Biochemist: An exposed phenylalanine lies among the strands of this site on the ATP synthase epsilon chain of Mycoplasmopsis synoviae.

The target reads: MAKLKLTITTPSAIFYDDLVDIVTLRVNLGYKGFLPNASEFFSNIEPGTLTINYENSSDMIKCHIGSGLIYSNKESVNIITDDIVKIEDINLDALNKQKEMLENRLKENLRESLLKQVEEKLENINSRIKAYNEFKK

The starting minibinder, 66 residues long, reads: MTEVERTKKNFRLLEAHVELAAKNNKEAKRILKEFKKKFKIYEKTEDEKIEEELYELGREYMKAMN

In silico complex, binder last:
């Protein structure tokens, strides 16, 4: 049975490094599944859910990924990212508190650069909450 | 975040990854030098041809490390 070598790295650590059946994540055109023996692929990653192995399999792992780059070939998938977390490790209460704090900051008259930073953080938090809710429901 | 802003963020992430590898890898060091030059231009111009060249350098790096 053919497997892919999946490596997911952050600037500081290896997040995942093992053989998998499939990895599925969002790229520009939507969610794409990466299987063994597929042709070479290189792309930006769009925010969303990253799924390791098949839905509802005993070895399934669900993560939220917020940004990054993916390179794949017939044998391997290599992902670099600074924004990945297993959905089971997400603290929804903490996210909701962070969201409320940032929404309150938007009511202030912020400079453009700070406004942009707050909006980016909110976008990320909303993506994480959406992924959490989809997985737990 | 706009598509261009996300692309720039991802190129910064890639640059950091290549920079770490370049400490112990001659091919990564070569790629880093070229990537830094082109990325400086891309940050100012957002030129699509330079964007494609940066993606090709990224692909080259990722392929070399795997």
């Amino acid at each position: 049975m053919a497997k892919l070598k999946l490596t997911i790295t952050t600037p500081s650590a290896i997040f995942y490094d093992d053989l998998v059946d499939i990895v599925t994540l969002r790229v520009n055109l939507g969610y794409k599944g990466f299987l063994p023996n597929a042709s070479e692929f290189f792309s930006n990653i769009e925010p969303g859910t990253l799924t390791i192995n098949y839905e509802n399999s005993s070895d399934m792992i669900k993560c939220h990924i917020g940004s990054g780059l993916i390179y794949s070939n017939k044998e391997s998938v290599n992902i670099i990212t600074d924004d990945i977390v297993k959905i089971e490790d997400i603290n929804l209460d903490a996210l909701n508190k962070q969201k409320e704090m940032l929404e309150n900051r938007l009511k202030e008259n912020l400079r453009e650069s700070l406004l942009k930073q707050v909006e980016e953080k909110l976008e990320n938090i909303n993506s994480r909450i959406k992924a959490y809710n989809e997985f737990k429901k | 975040m706009t598509e261009v802003e996300r692309t720039k963020k991802n190129f910064r992430l890639l640059e950091a990854h290549v920079e770490l590898a370049a400490k112990n890898n001659k091919e990564a060091k070569r790629i880093l030098k070229e990537f830094k030059k082109k990325f400086k231009i891309y940050e100012k111009t957002e030129d699509e041809k330079i964007e494609e060249e940066l993606y090709e350098l990224g692909r080259e790096y990722m392929k070399a490390m795997n």

Structural biologist: Every structure and binding outcome here is computed, and none is measured. The binder meets the target mainly through helices 1 and 3, with helix 3 covering that phenylalanine, Phe42.

Biochemist: Explain what E5D+L13F does to binding.

Structural biologist: On helix 1, Glu5 forms a salt bridge with target Lys116, while Leu13 rests against target Pro11, Ile80 and Thr81. The pair is predicted to impair binding, so the starting design stays. The shorter Asp5 hardly reaches Lys116, and Phe13 adds contact with target Asp82. The lost bridge or the bulkier ring could be responsible.

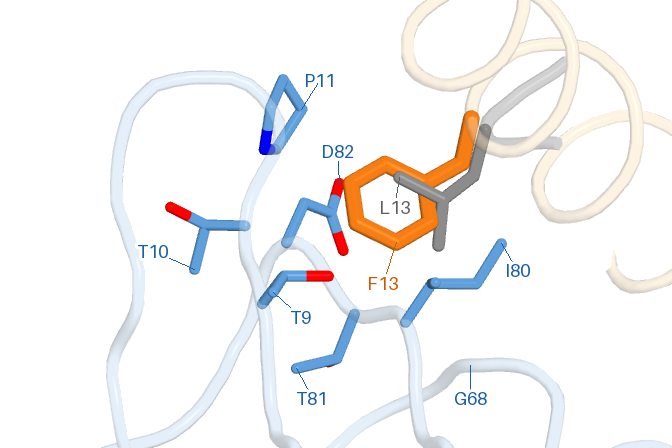
L13F near target Pro11, Ile80, Thr81 and Asp82, with the old side chain gray, the new one orange and target residues blue. Only one of the repeated predictions is pictured each time, with dashes for its possible hydrogen bonds; the discussion ignores those that don't recur across predictions.

Biochemist: How would you characterise the impact of Y55E on the bound state?

Structural biologist: Tyr55, on helix 3, lies against target Phe42 and Asn44, hydrogen bonding to the latter. The modelled bound state is destabilised. Glu55 keeps only Phe42, and a carboxylate is probably a poorer partner for that aromatic face than another ring.

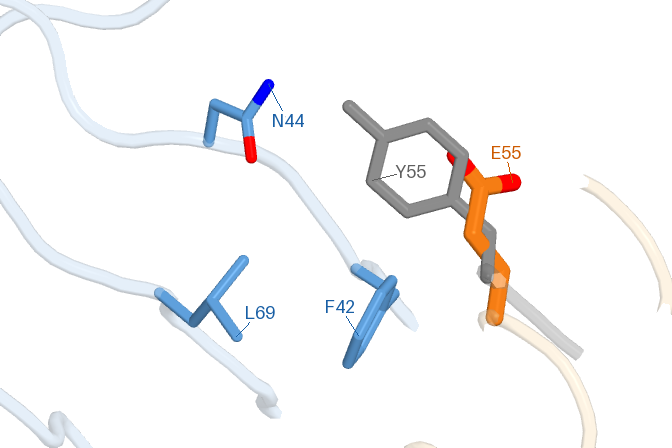
Y55E beside target Phe42, Asn44 and Leu69.

Biochemist: Can you tell me how binding shifts, if at all, with E5Q?

Structural biologist: Binder Glu5 pairs with target Lys116 but also sits near the like charge of target Glu120. Predicted binding doesn't shift appreciably, and glutamate stays. Gln5 only grazes Lys116. Removing the charge may give up an attraction and a repulsion that roughly cancel.

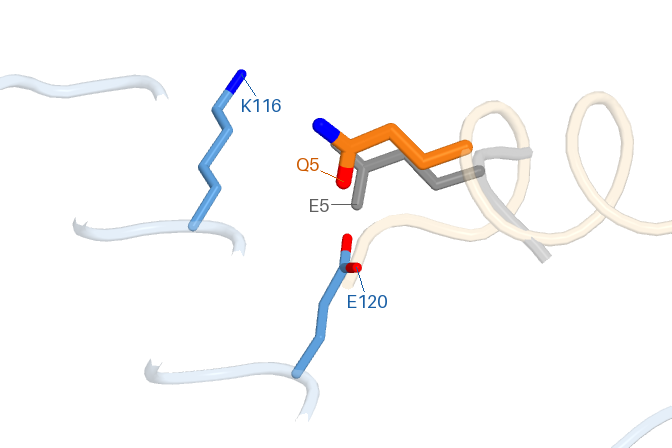
E5Q with target Lys116 and Glu120.

Biochemist: What does K63F do to binding?

Structural biologist: Lys63, late in helix 3, leans on target Tyr71. The replacement impairs predicted binding. Phe63 finds no lasting contact with the target, which suggests that the flexible lysine chain can lie along the tyrosine where a rigid ring cannot.

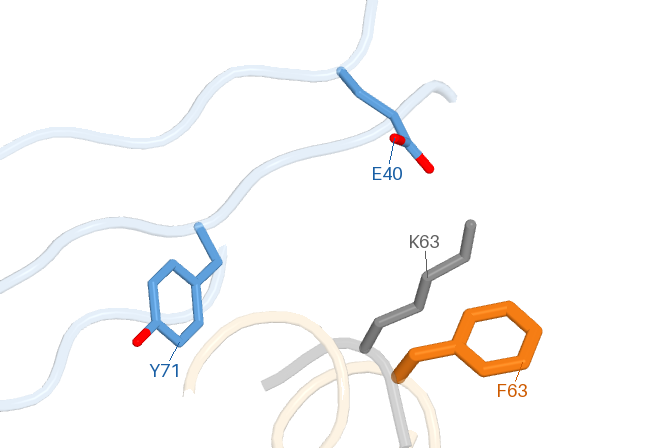
K63F near target Glu40 and Tyr71.

Biochemist: How does N10H+H17L affect the bound state?

Structural biologist: Both sit on helix 1. Asn10 hydrogen bonds to target Asn44 and the Gly68 backbone, and touches Leu69. Binder His17 hydrogen bonds to target Thr9 and rests on Ile80. The computed bound state is greatly destabilised. His10 preserves its position's bonds, whereas Leu17 keeps Ile80 but cannot bond to Thr9. That loss may matter, though crowding by the larger His10 could too.

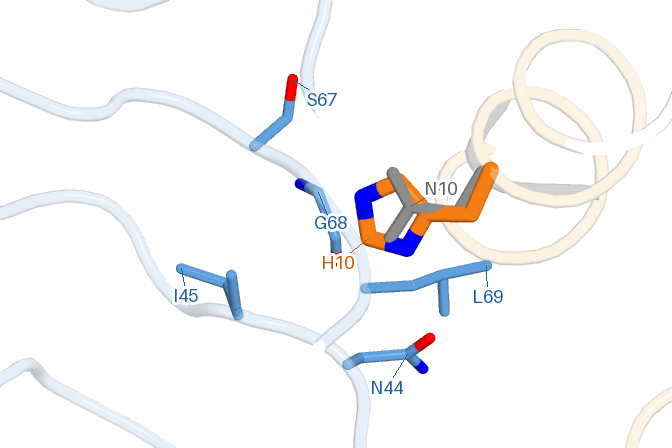
N10H among target Asn44, Ser67, Gly68 and Leu69.

Biochemist: How does binding shift, if at all, with N10D?

Structural biologist: This puts a carboxylate in place of the amide that links target Asn44 and Gly68. Predicted binding shifts sharply upward, making this the best design so far. Asp10 keeps only the Asn44 bond, while binder His17 settles against target Thr9, Thr10 and Pro11. Helix 1 may seat better without the asparagine, but the local contacts don't explain so large a gain.

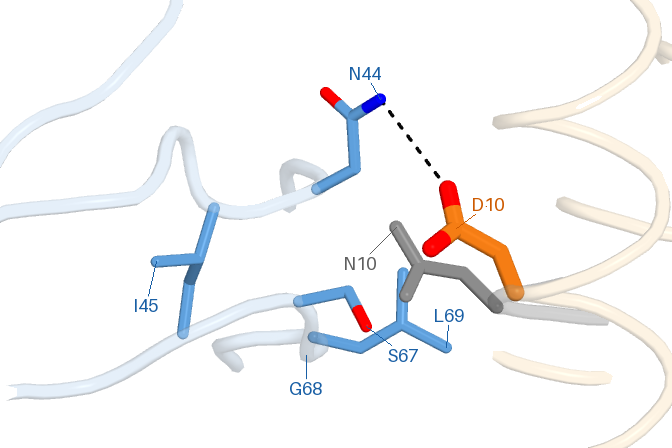
N10D among target Asn44, Ser67, Gly68 and Leu69.

Biochemist: With Asp10 carried forward, explain what D10V+R59A does.

Structural biologist: Asp10 bonds to target Asn44, and Arg59 on helix 3 forms a salt bridge with target Glu40 while lying across Phe42 and Tyr71. The variant is expected to impair binding. Val10 touches target Leu69, and Ala59 retains only Phe42. Although binder Lys63 takes over the Glu40 bridge, losing arginine's reach may be costly. The valine's share can't be separated out.

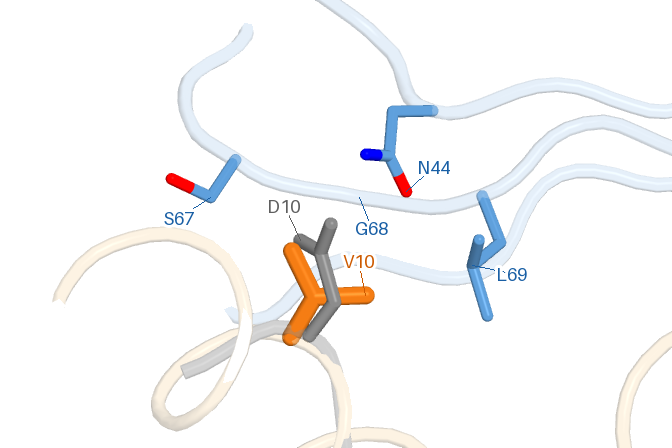
D10V near target Asn44, Gly68 and Leu69.

Biochemist: How would you characterise the bound state with R6I+H17N?

Structural biologist: Arg6, on helix 1, pairs with target Glu46 and bonds to the Ile45 backbone. Binder His17 covers target Thr9, Thr10, Pro11 and Ile80. The modelled complex is strongly destabilised. Ile6 merely brushes target Asn44 and Leu69, and Asn17 keeps only Ile80. Helix 1 probably suffers from losing a charged anchor and a ring's packing together.

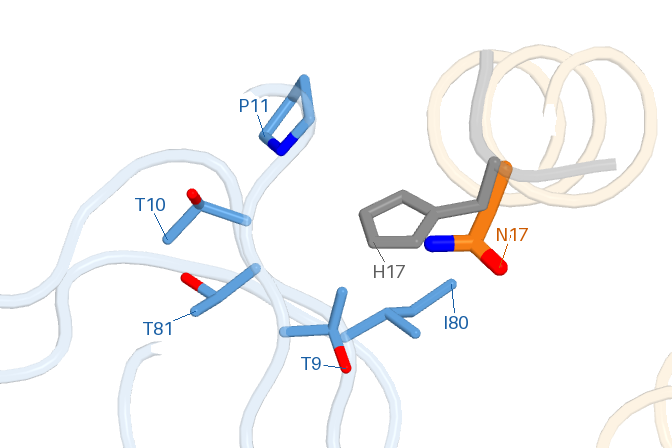
H17N beside target Thr9, Thr10, Pro11 and Ile80.

Biochemist: Does binding shift with V18A+N66S?

Structural biologist: Val18, on helix 1, has no consistent target contact. Asn66, the binder's last residue, touches target Tyr71 and hydrogen bonds to Ser76. Predicted binding shifts upward, so both replacements join Asp10 in the best design so far. Ala18 still has no partner, and Ser66 only skims target Tyr71, Ser76 and Asn78. Elsewhere, binder Leu20 gains target Ser12, and binder Met62 gains target Ile79. Smaller side chains may let the helices settle, but neither replacement can take the credit alone.

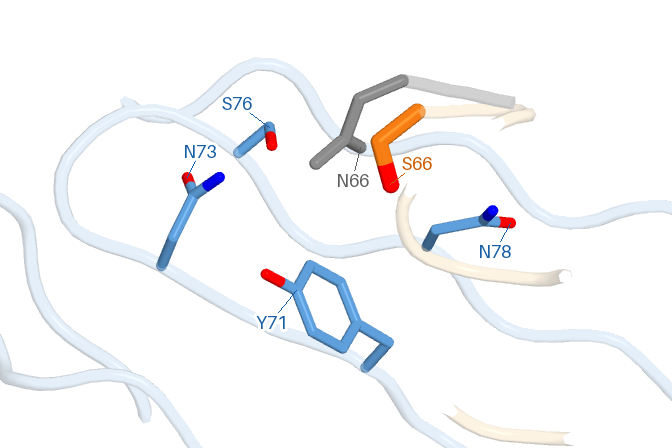
N66S near target Tyr71, Ser76 and Asn78.

Biochemist: On that background, what does L13F+L14M do to binding?

Structural biologist: Binder Leu13 fits among target Pro11, Gly68, Ile80, Thr81 and Asp82, and its neighbour Leu14 sits on target Leu69 and Ile80. The pair severely impairs predicted binding. Phe13 leaves its patch and scarcely meets target Asn44, while Met14 lies against target Phe42, Ser43, Asn44 and Leu69. The new shapes seem to dislodge helix 1.

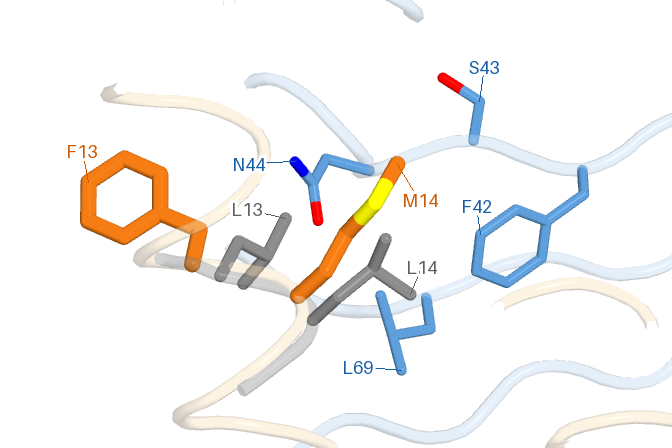
L13F+L14M near target Phe42, Ser43, Asn44 and Leu69, with the old binder laid onto the new pose.

Biochemist: What is the impact of D10T on the bound state?

Structural biologist: Binder Asp10 now touches target Leu69 as well as bonding to Asn44. The computed bound state is essentially unaltered, and aspartate stays. Thr10 keeps only Leu69, while binder Tyr55 picks up a bond to target Asn44. Apparently this position doesn't require a negative charge.

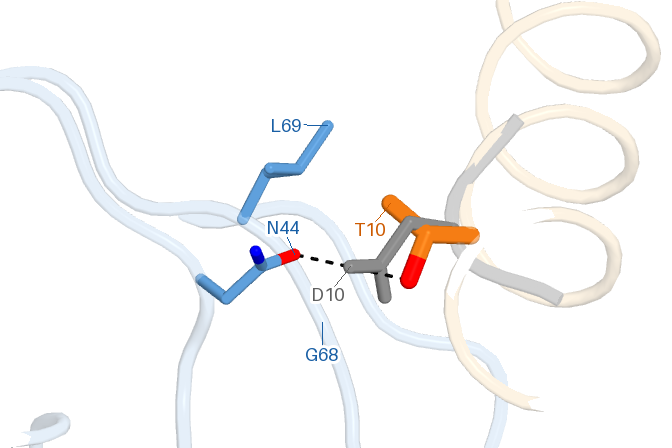
D10T beside target Asn44, Gly68 and Leu69.

Biochemist: Could you tell me whether binding shifts with L13K?

Structural biologist: Binder Leu13 fills the patch around target Pro11 and Ile80. Predicted binding shifts downward. Lys13 hydrogen bonds to target Ser67 and forms a salt bridge with Asp82, but abandons Pro11 and Ile80. The new polar contacts, which must compete with water, probably fail to repay the lost hydrophobic packing.

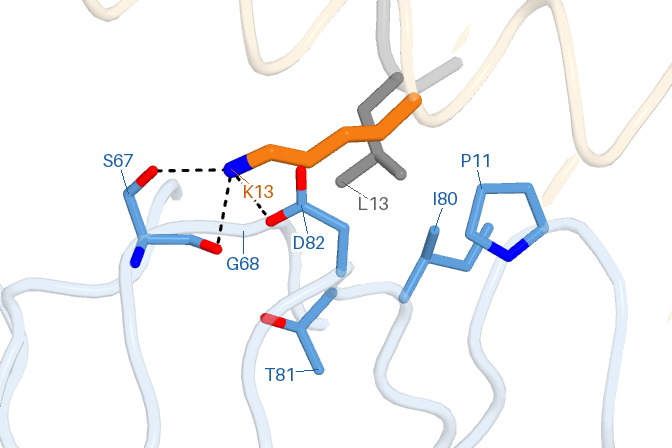
L13K among target Pro11, Ser67, Ile80 and Asp82.

Biochemist: Explain what R59K does to binding.

Structural biologist: Binder Arg59 pairs with target Glu40 and lies over Phe42 and Tyr71. The replacement leaves predicted binding about unchanged, so arginine remains. Lys59 reproduces those contacts, presumably because it also offers a long aliphatic stem with a positive tip.

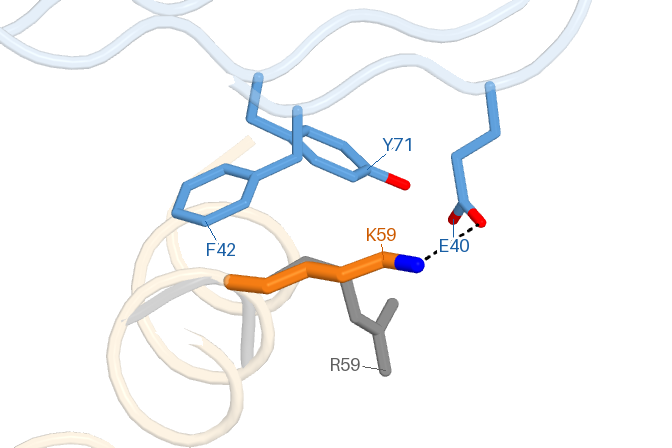
R59K with target Glu40, Phe42 and Tyr71.

Biochemist: How would you characterise the impact of L13H+S66Y?

Structural biologist: Binder Leu13 is seated against target Pro11, Ile80 and their neighbours, whereas binder Ser66 has only glancing contacts. The modelled bound state is greatly destabilised. His13 hardly engages the patch, although Tyr66 lies against target Tyr71 and Asn78 and makes a backbone hydrogen bond with Asn73. Losing the leucine is the likelier cause, given L13K, but the tyrosine isn't cleared.

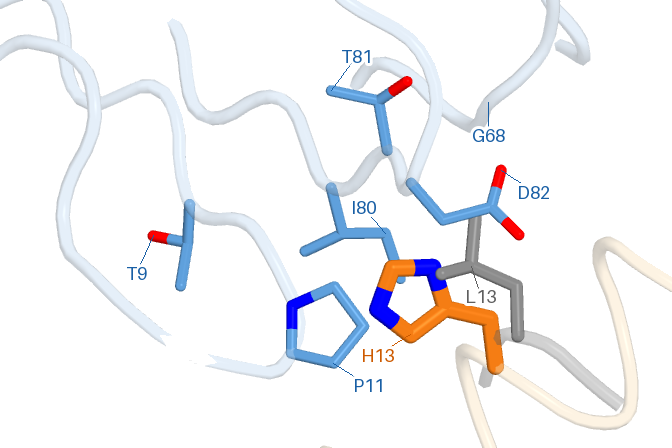
L13H near target Pro11, Ile80 and Asp82.

Biochemist: How does binding shift, if at all, with D10L?

Structural biologist: Binder Asp10 has its bond to target Asn44 and its contact with Leu69. Computed binding doesn't noticeably shift, and aspartate is kept. Leu10 rests on target Gly68 and Leu69 with no hydrogen bond. Packing may substitute for the bond, again suggesting that the gain from N10D isn't simply a matter of charge.

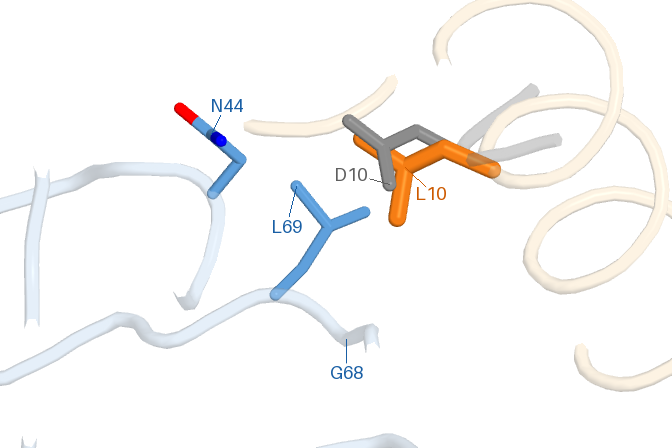
D10L beside target Asn44, Gly68 and Leu69.

Biochemist: What does R59H do to binding?

Structural biologist: Binder Arg59 again starts out spanning target Glu40, Phe42 and Tyr71. Histidine leaves expected binding much the same and isn't adopted. His59 touches both rings and hydrogen bonds to Glu40, so a full salt bridge seems dispensable when packing and a polar link survive.

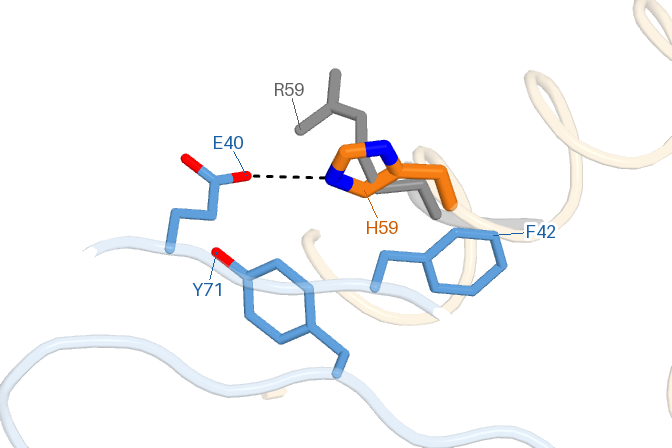
R59H with target Glu40, Phe42 and Tyr71.

Biochemist: How does L14F affect the bound state?

Structural biologist: Binder Leu14 nestles against target Leu69 and Ile80. The predicted bound state is destabilised. Phe14 keeps Leu69 but trades Ile80 for target Phe42 and Tyr71. The binder moves, and its Glu5 and Arg6 lose their salt bridges. The ring is probably too large for the leucine's place.

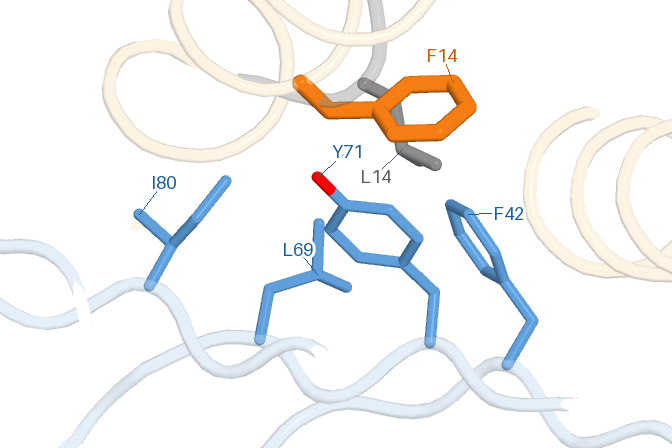
L14F near target Phe42, Leu69, Tyr71 and Ile80, with the old binder laid onto the new pose.

Biochemist: Which design ranks highest overall?

Structural biologist: The one carrying N10D+V18A+N66S, which is predicted to bind far better than the start and has a confidently modelled interface.

Its sequence is: MTEVERTKKDFRLLEAHAELAAKNNKEAKRILKEFKKKFKIYEKTEDEKIEEELYELGREYMKAMS

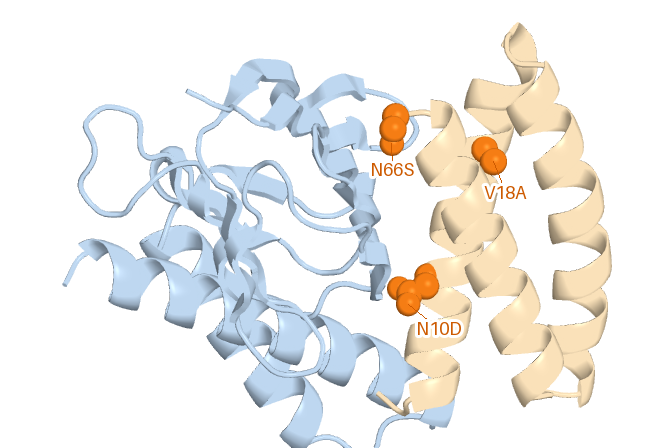
The final complex, with the target pale blue, the binder pale orange and side chains that differ from the start as orange spheres.

Biochemist: So what does this target want from a binder?

Structural biologist: The predictions favor leucines at binder positions 13 and 14, covering target Pro11, Leu69 and Ile80. Lysine at 13 and phenylalanine at 14 are best avoided, and rings at 13 fare poorly too, though only paired variants show it. They also favor keeping binder His17 against target Thr9 and Pro11, and binder Arg6 opposite target Glu46, again on paired evidence.

On helix 3, they favor tyrosine over glutamate at 55 against target Phe42, and lysine over phenylalanine at 63 against target Tyr71. Position 59 suits arginine, lysine or histidine, each reaching target Glu40 while covering both rings. Binder Met62 lies broadly across the strands, though no variant probes it.

Binder position 10 does better with aspartate, threonine or leucine than the starting design does with asparagine, and position 5 tolerates glutamine. At the binder's margins, the predictions favor the small pair Ala18 and Ser66. Above all, they favor preserving the close hydrophobic fit of helix 1 over trading it for new polar contacts.